Target, a bacterial YCII-related domain-containing protein: MFVISITYTKSASEIDALLTAHKQFLNEQYADGVFLMSGRKVPRSGGIIIADATDRAEVEAIIETDPFYIGGVAEYEITEFVPSMTAEALSVFRHISDRN

Starting binder, a 118-residue nanobody: QWQLVESGGGLVQAGGSLRLSCTASGFTSSSFLNGWYRQTAGNEREWVAFILIDGDTAYADSVKGRFTISRDNAKNTVYLQMNSLKPEDTAVYYCATVSSRGPFRISWGQGTPVTVSS

Here is the predicted structure of the unmutated complex.
Amino acid sequence: MFVISITYTKSASEIDALLTAHKQFLNEQYADGVFLMSGRKVPRSGGIIIADATDRAEVEAIIETDPFYIGGVAEYEITEFVPSMTAEALSVFRHISDRN
Amino acid sequence: QWQLVESGGGLVQAGGSLRLSCTASGFTSSSFLNGWYRQTAGNEREWVAFILIDGDTAYADSVKGRFTISRDNAKNTVYLQMNSLKPEDTAVYYCATVSSRGPFRISWGQGTPVTVSS
């Protein structure tokens, strides 16, 4: 699974101009089951996306369709992790090992 | 595979108007965004206008109030109406289609040159 950290690099007005397009991009990825949750950072300097994608190359290809990426208003950091432990509500994403 | 063809570019006097068209052949309804971009010599491609699947639009600050993006889904065509043109609008204009699915998530046209003379 992946954590995508988005950091804004432009003014609030430039971000807001693309916000509706960015939300549509998120909705497409939710509909595909790739994005699981997302939200703004606190304090507001960007956003976080949690993604269940095949590999890093897929995440990078998806990011390239984000209006924030295309419009050049944000930078992205991608971290891969193995969800070995989850709350029960998220157990479908848990990577169960023989030791569990 | 999509093919995008831009048309309507050319030479125009400052203050004039042009209408660009972008027609898709083989286009699928899976795209969620259509856009116009422009590139001047030696610079990166910059976004100009987006239109979403629901018809909502967004514009770069440099073109707000002067440019209007629209779409005719029956013709698979996206338009950019450019009014009150300025010399700084001189660029090669590209259309693009963005999809969440398929091997080609972004497709670009070949570009149509626009020159705005002072």

The site is mostly helical. The target offers nonpolar surface at Leu18, Ala21, Phe25, Pro67 and Ile70, polar groups at Gln24 and Thr65, and acidic side chains including Glu28, Asp32 and Glu64. Numbering runs sequentially along each chain rather than following an antibody scheme. Every structure here is predicted, and every outcome comes from comparing computed interfaces, not from measurement. Each mutant is made from the incumbent, the best design so far, and replaces it only by ranking higher.

## Mutant 1

F32Y+I53S+S99R ranks lower than the starting design. Binder Phe32 originally lies against target Gln24, Phe25 and Glu28, while binder Ser99 grazes target Thr65 and Ile53 has no steady partner. The mutant cannot be placed reliably, so its contacts offer no explanation.

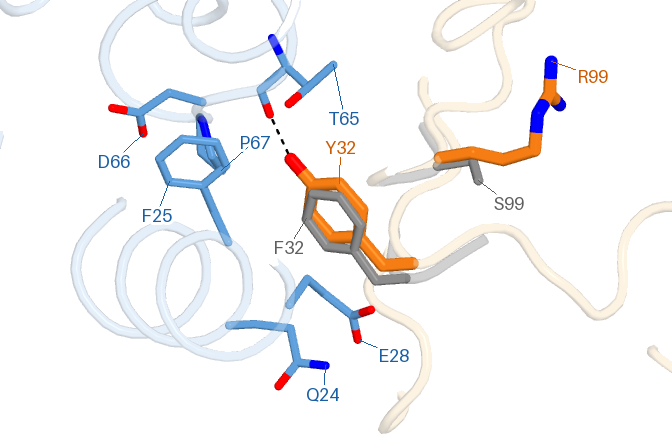
F32Y and S99R near target Phe25, Glu28 and Thr65, with old side chains gray, new ones orange and target residues blue. The close-ups each come from a single predicted structure, whose polar contacts are dashed; only those that persist from model to model count as bonds in the text.

## Mutant 2

With V98T+I106D, the modelled interaction gets weaker. In CDR3, Val98 and Ile106 together cover target Glu64, Thr65 and Ile70. No dependable pose remains, perhaps because both positions turn polar and one brings an acid toward Glu64.

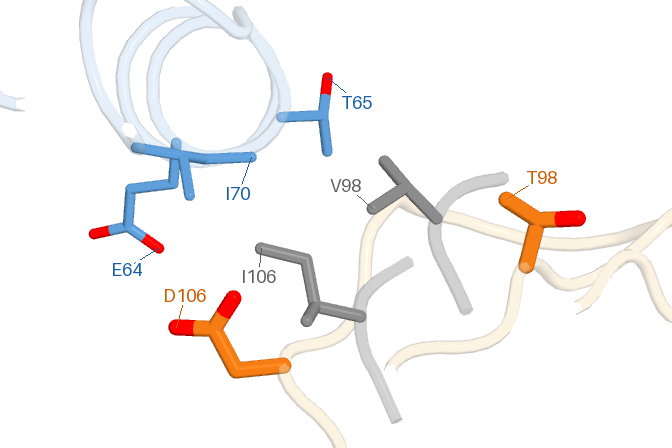
V98T and I106D overlaid on the earlier pose, beside target Glu64, Thr65 and Ile70.

## Mutant 3

I53S+F104N+I106W ranks far higher and becomes the incumbent. Binder Trp106 rests on target Ile70, whereas isoleucine met Glu64 and Thr65. Binder Ser53 only brushes target Gln24, and position 104 has no steady contact before or after.

Elsewhere, binder Trp47 trades target Leu18 for Ile70, Phe50 adds target Ala21, and Leu52 trades target Thr20 for Gln24. A broad ring on a nonpolar patch plausibly helps, but none of the edits is tested alone.

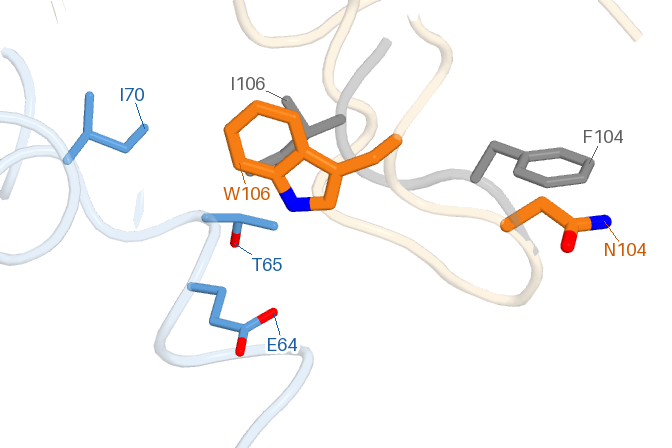
I106W and F104N, with target Glu64, Thr65 and Ile70.

## Mutant 4

F50Y+S99E makes the modelled interaction much weaker, leaving no trustworthy pose. Binder Phe50 sits among target Leu18, Ala21, Pro67 and Ile70, where a hydroxyl may lack a partner. Glu99 also adds negative charge facing an acidic target.

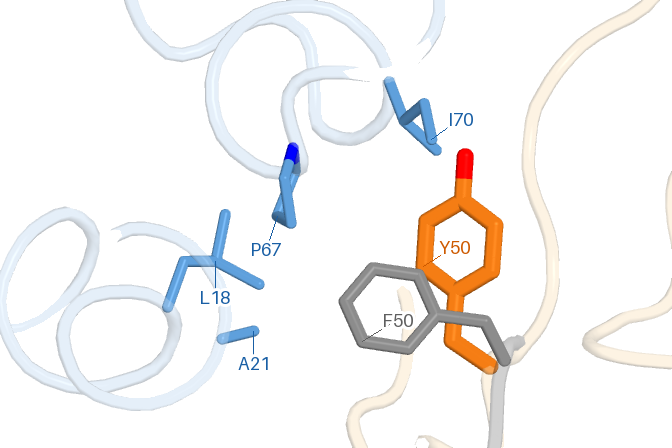
F50Y superimposed on the earlier pose, among target Leu18, Ala21, Pro67 and Ile70.

## Mutant 5

F32N+D54Q+V98L ranks far lower. It removes the CDR1 ring lying against target Phe25 and Pro67, alters a hydrogen-bond partner of target Gln24, and enlarges the side chain on target Thr65. With the new placement uncertain, any of these could be responsible.

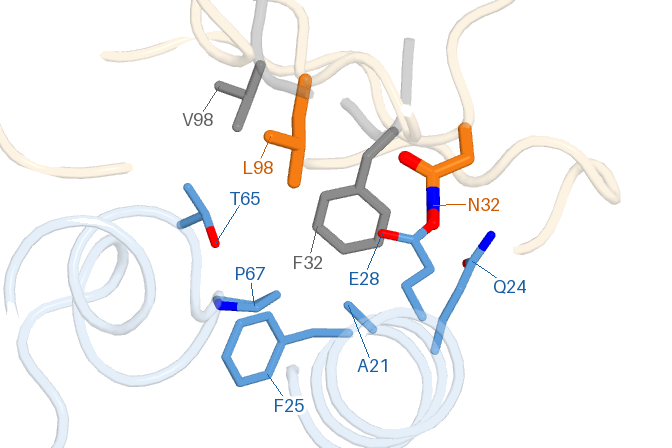
F32N and V98L near target Phe25, Thr65 and Pro67.

## Mutant 6

S31T+D54S+R101K strengthens the modelled interaction, and all three edits carry forward. Binder Ser54 keeps the hydrogen bond to target Gln24, Lys101 keeps the salt bridge to target Asp32, and position 31 still has no steady partner. The new feature is a hydrogen bond from binder Asp56 to Gln24, which may account for the gain.

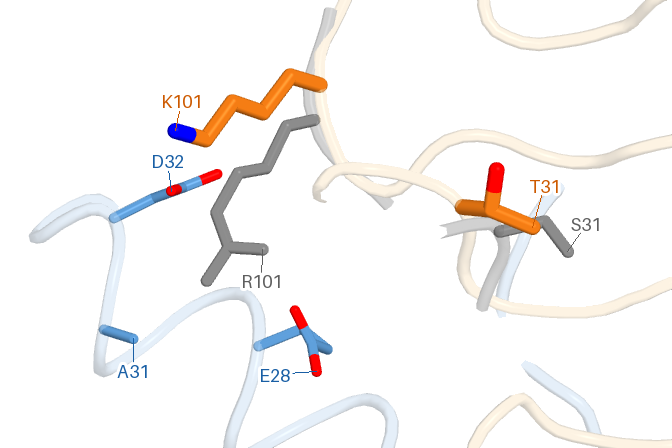
R101K and S31T, with target Glu28, Ala31 and Asp32.

## Mutant 7

T31R+S54D+K101R ranks far lower and has no reliable pose. Two edits simply restore residues that bonded to target Gln24 and Asp32 in mutant 3. The only difference from that design is arginine at binder position 31, which implicates it, although the contacts do not show why.

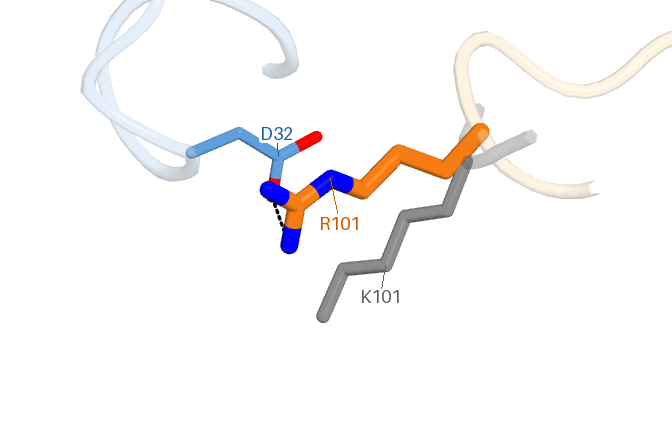
K101R beside target Asp32.

## Mutant 8

The modelled interaction for F32D+L33M+G102S is much weaker, and its geometry is unresolved. Binder Leu33 only skims target Ile70, and Gly102 has no steady contact. Suspicion therefore falls on exchanging the well-packed Phe32 ring for an acid next to target Glu28.

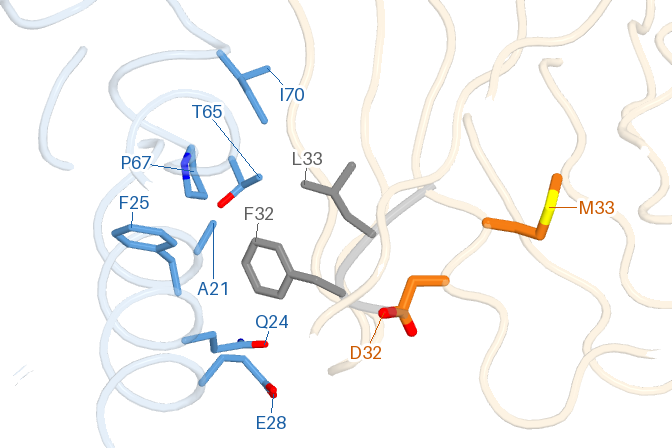
F32D and L33M laid onto the earlier pose, near target Phe25, Glu28 and Ile70.

## Mutant 9

F32L+W106R ranks far below the incumbent, without a credible pose. The binder loses two rings at once, one against target Phe25 and Pro67 and the other on target Ile70. Leucine may cover too little surface, and arginine may be too polar.

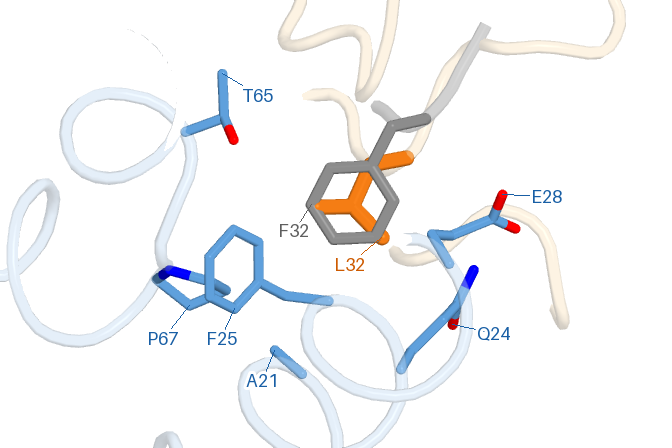
F32L near target Gln24, Phe25, Glu28 and Pro67.

## Mutant 10

L52D+D56A+A58R greatly weakens the modelled interaction. In CDR2, Leu52 leans on target Ala21 and Gln24, Asp56 hydrogen-bonds to Gln24, and Ala58 just reaches target Leu18. Losing that bond and placing charges by nonpolar surface could explain why no clear pose emerges.

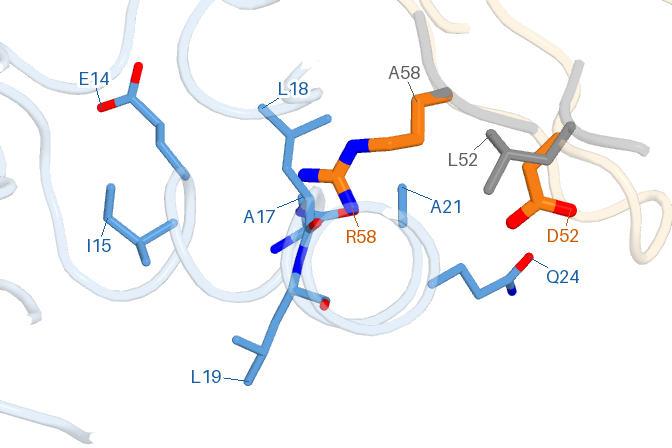
L52D and A58R on the earlier pose, with target Leu18, Ala21 and Gln24.

## Mutant 11

L33I+W106K ranks much lower and cannot be positioned with confidence. The edit at binder position 33 is conservative and affects a marginal contact. Replacing the tryptophan on target Ile70 with a flexible, charged lysine is the likelier cause.

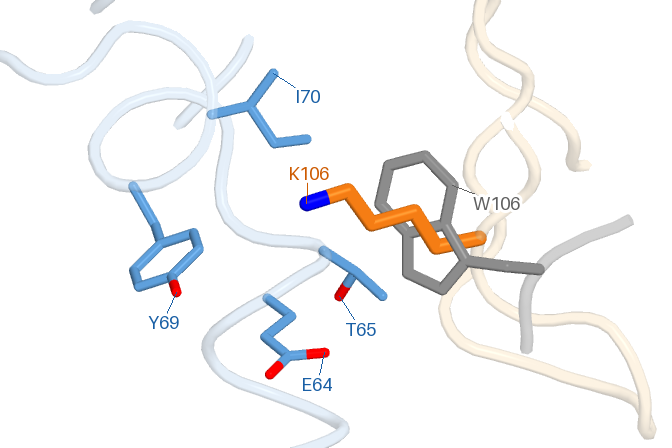
W106K near target Glu64, Thr65, Tyr69 and Ile70.

## Mutant 12

With F32Y+D56H, the modelled interaction gets stronger, giving a new incumbent. Binder Tyr32 stays on target Phe25 and Glu28, exchanges Gln24 and Pro67 for Thr65, and hydrogen-bonds to the Thr65 backbone. Binder His56 gives up the bond to Gln24 and settles against target Thr20 and Ala21. Meanwhile, binder Ser53 gains a hydrogen bond to Gln24, and Arg105 forms a salt bridge with target Glu58.

Either edit could supply the gain. Since F32Y and I53S are now both accommodated, S99R looks like the problem in mutant 1, though the surrounding sequence differs.

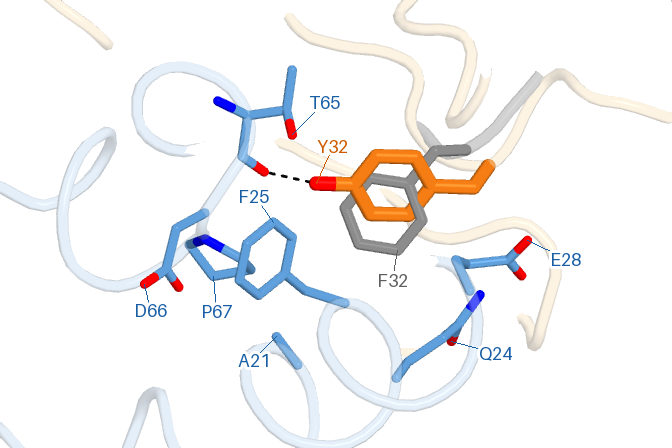
F32Y among target Phe25, Glu28, Thr65 and Pro67.

## Mutant 13

F50V+H56R ranks far lower, with its placement uncertain. Valine is probably too short to span target Leu18, Ala21, Pro67 and Ile70 as binder Phe50 does. Arginine may also fit poorly where histidine meets target Thr20 and Ala21.

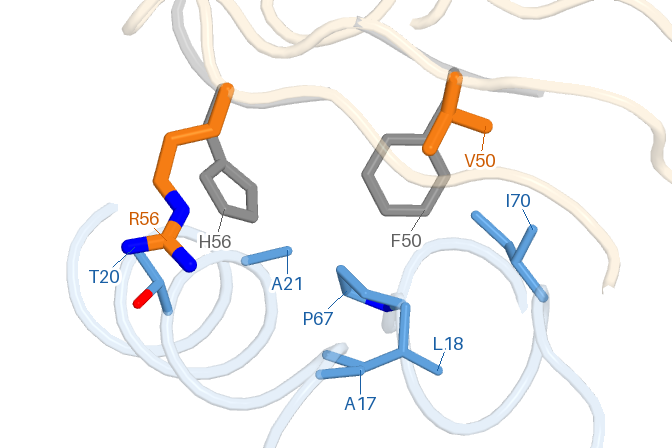
F50V and H56R overlaid on the earlier pose, near target Leu18, Thr20, Ala21 and Ile70.

## Mutant 14

F50L+S54R+V98G leaves the modelled interaction much weaker and the pose undefined. The binder loses its ring on the nonpolar patch, a compact partner for target Gln24, and the side chain resting on target Thr65. These effects cannot be separated.

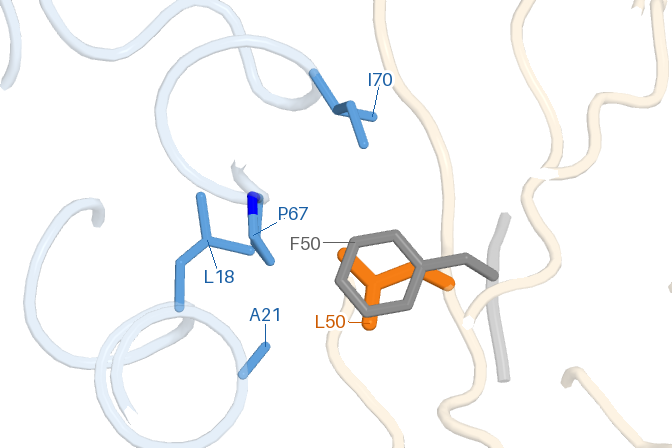
F50L among target Leu18, Ala21, Pro67 and Ile70.

## Mutant 15

L52T+S100G+W106R ranks far lower and yields no dependable pose. Glycine removes the serine side chain at target Glu28, threonine offers less nonpolar surface to target Ala21, and arginine replaces the ring on target Thr65 and Ile70. Each is a plausible cost.

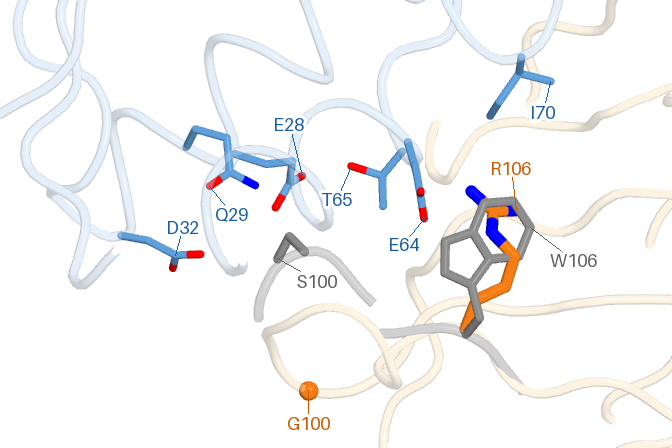
W106R and S100G on the earlier pose, with target Glu28, Gln29, Thr65 and Ile70.

## Mutant 16

After Y32D+K101S, the modelled interaction is far weaker, with no settled geometry. An acid replaces the binder's ring beside target Glu28, and a positive charge disappears beside target Asp32. Both lost packing and poorer charge matching seem likely.

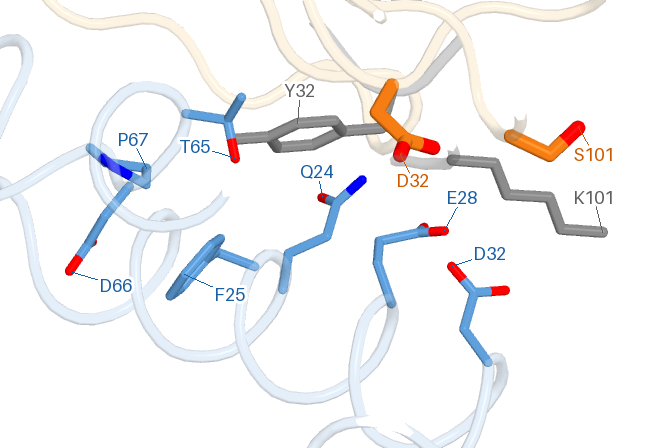
Y32D and K101S superimposed on the earlier pose, near target Phe25, Glu28 and Asp32.

## Mutant 17

Y32F+V98I+S100R ranks much lower and cannot be placed reliably. Phenylalanine lacks the hydroxyl to bond with target Thr65, but earlier incumbents hold a pose with it. That points toward extra bulk at binder position 98 or 100.

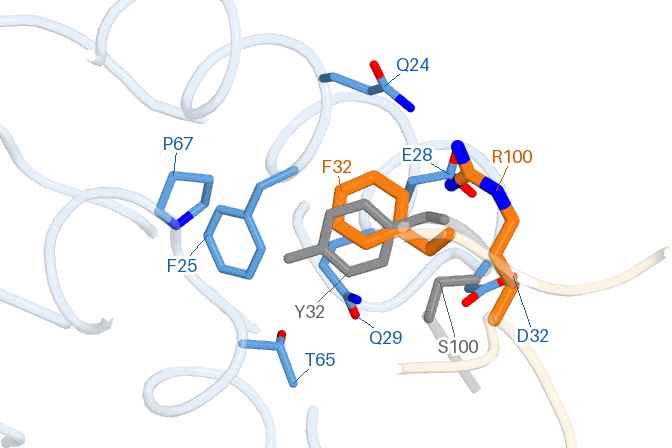
Y32F and S100R laid onto the earlier pose, with target Glu28, Gln29 and Thr65.

## Mutant 18

F50G+S99L+S100R weakens the modelled interaction sharply, and no convincing pose remains. Glycine strips away the binder's Phe50 ring, while leucine enlarges a residue that hardly meets target Thr65. Binder Ser100 hydrogen-bonds to target Glu28 and, through its backbone, Gln29. Arginine may disturb that fit despite its complementary charge.

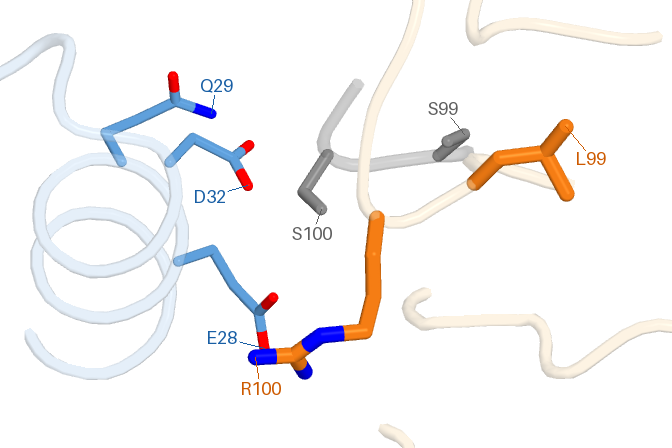
S100R and S99L on the earlier pose, beside target Glu28, Gln29 and Asp32.

## What the predictions favor

The best design is mutant 12, which ranks far above the start and has a confidently predicted interface. It carries S31T+F32Y+I53S+D54S+D56H+R101K+F104N+I106W.

Its sequence: QWQLVESGGGLVQAGGSLRLSCTASGFTSSTYLNGWYRQTAGNEREWVAFILSSGHTAYADSVKGRFTISRDNAKNTVYLQMNSLKPEDTAVYYCATVSSKGPNRWSWGQGTPVTVSS

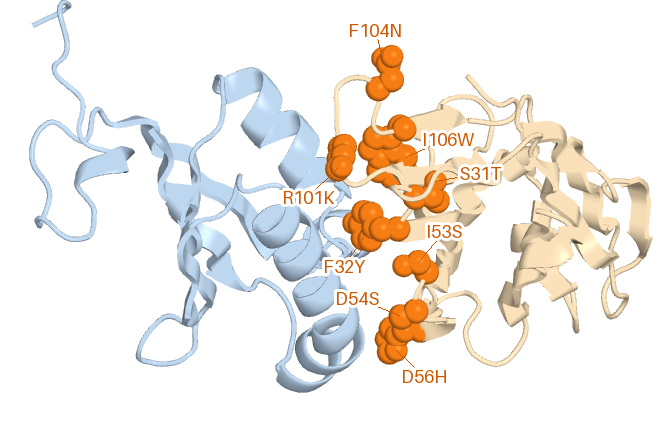
The whole final complex, with the target pale blue, the binder pale orange and side chains that differ from the start as orange spheres.

Because the edits come in groups, preferences at single positions are inferences. The predictions favor aromatic coverage of the target's nonpolar surface. Binder Trp47, Phe50 and Trp106 converge on target Ile70, while Tyr32 covers target Phe25 and bonds to the Thr65 backbone. Binder Leu52, His56 and Val98 complete the packing.

Around that core, they favor small hydrogen-bonding residues, with binder Ser53 and Ser54 at target Gln24 and Ser100 at target Glu28. Positive charge suits binder positions 101 and 105, facing target Asp32 and Glu58, although only Arg105 has a salt bridge in the final model.

They disfavor combinations that remove the ring at binder position 32, replace Phe50, Leu52, Val98 or Ser100, or put a charge at 106. Adding arginine just because the target is acidic also fares poorly here, as every mutant that introduces one ranks lower.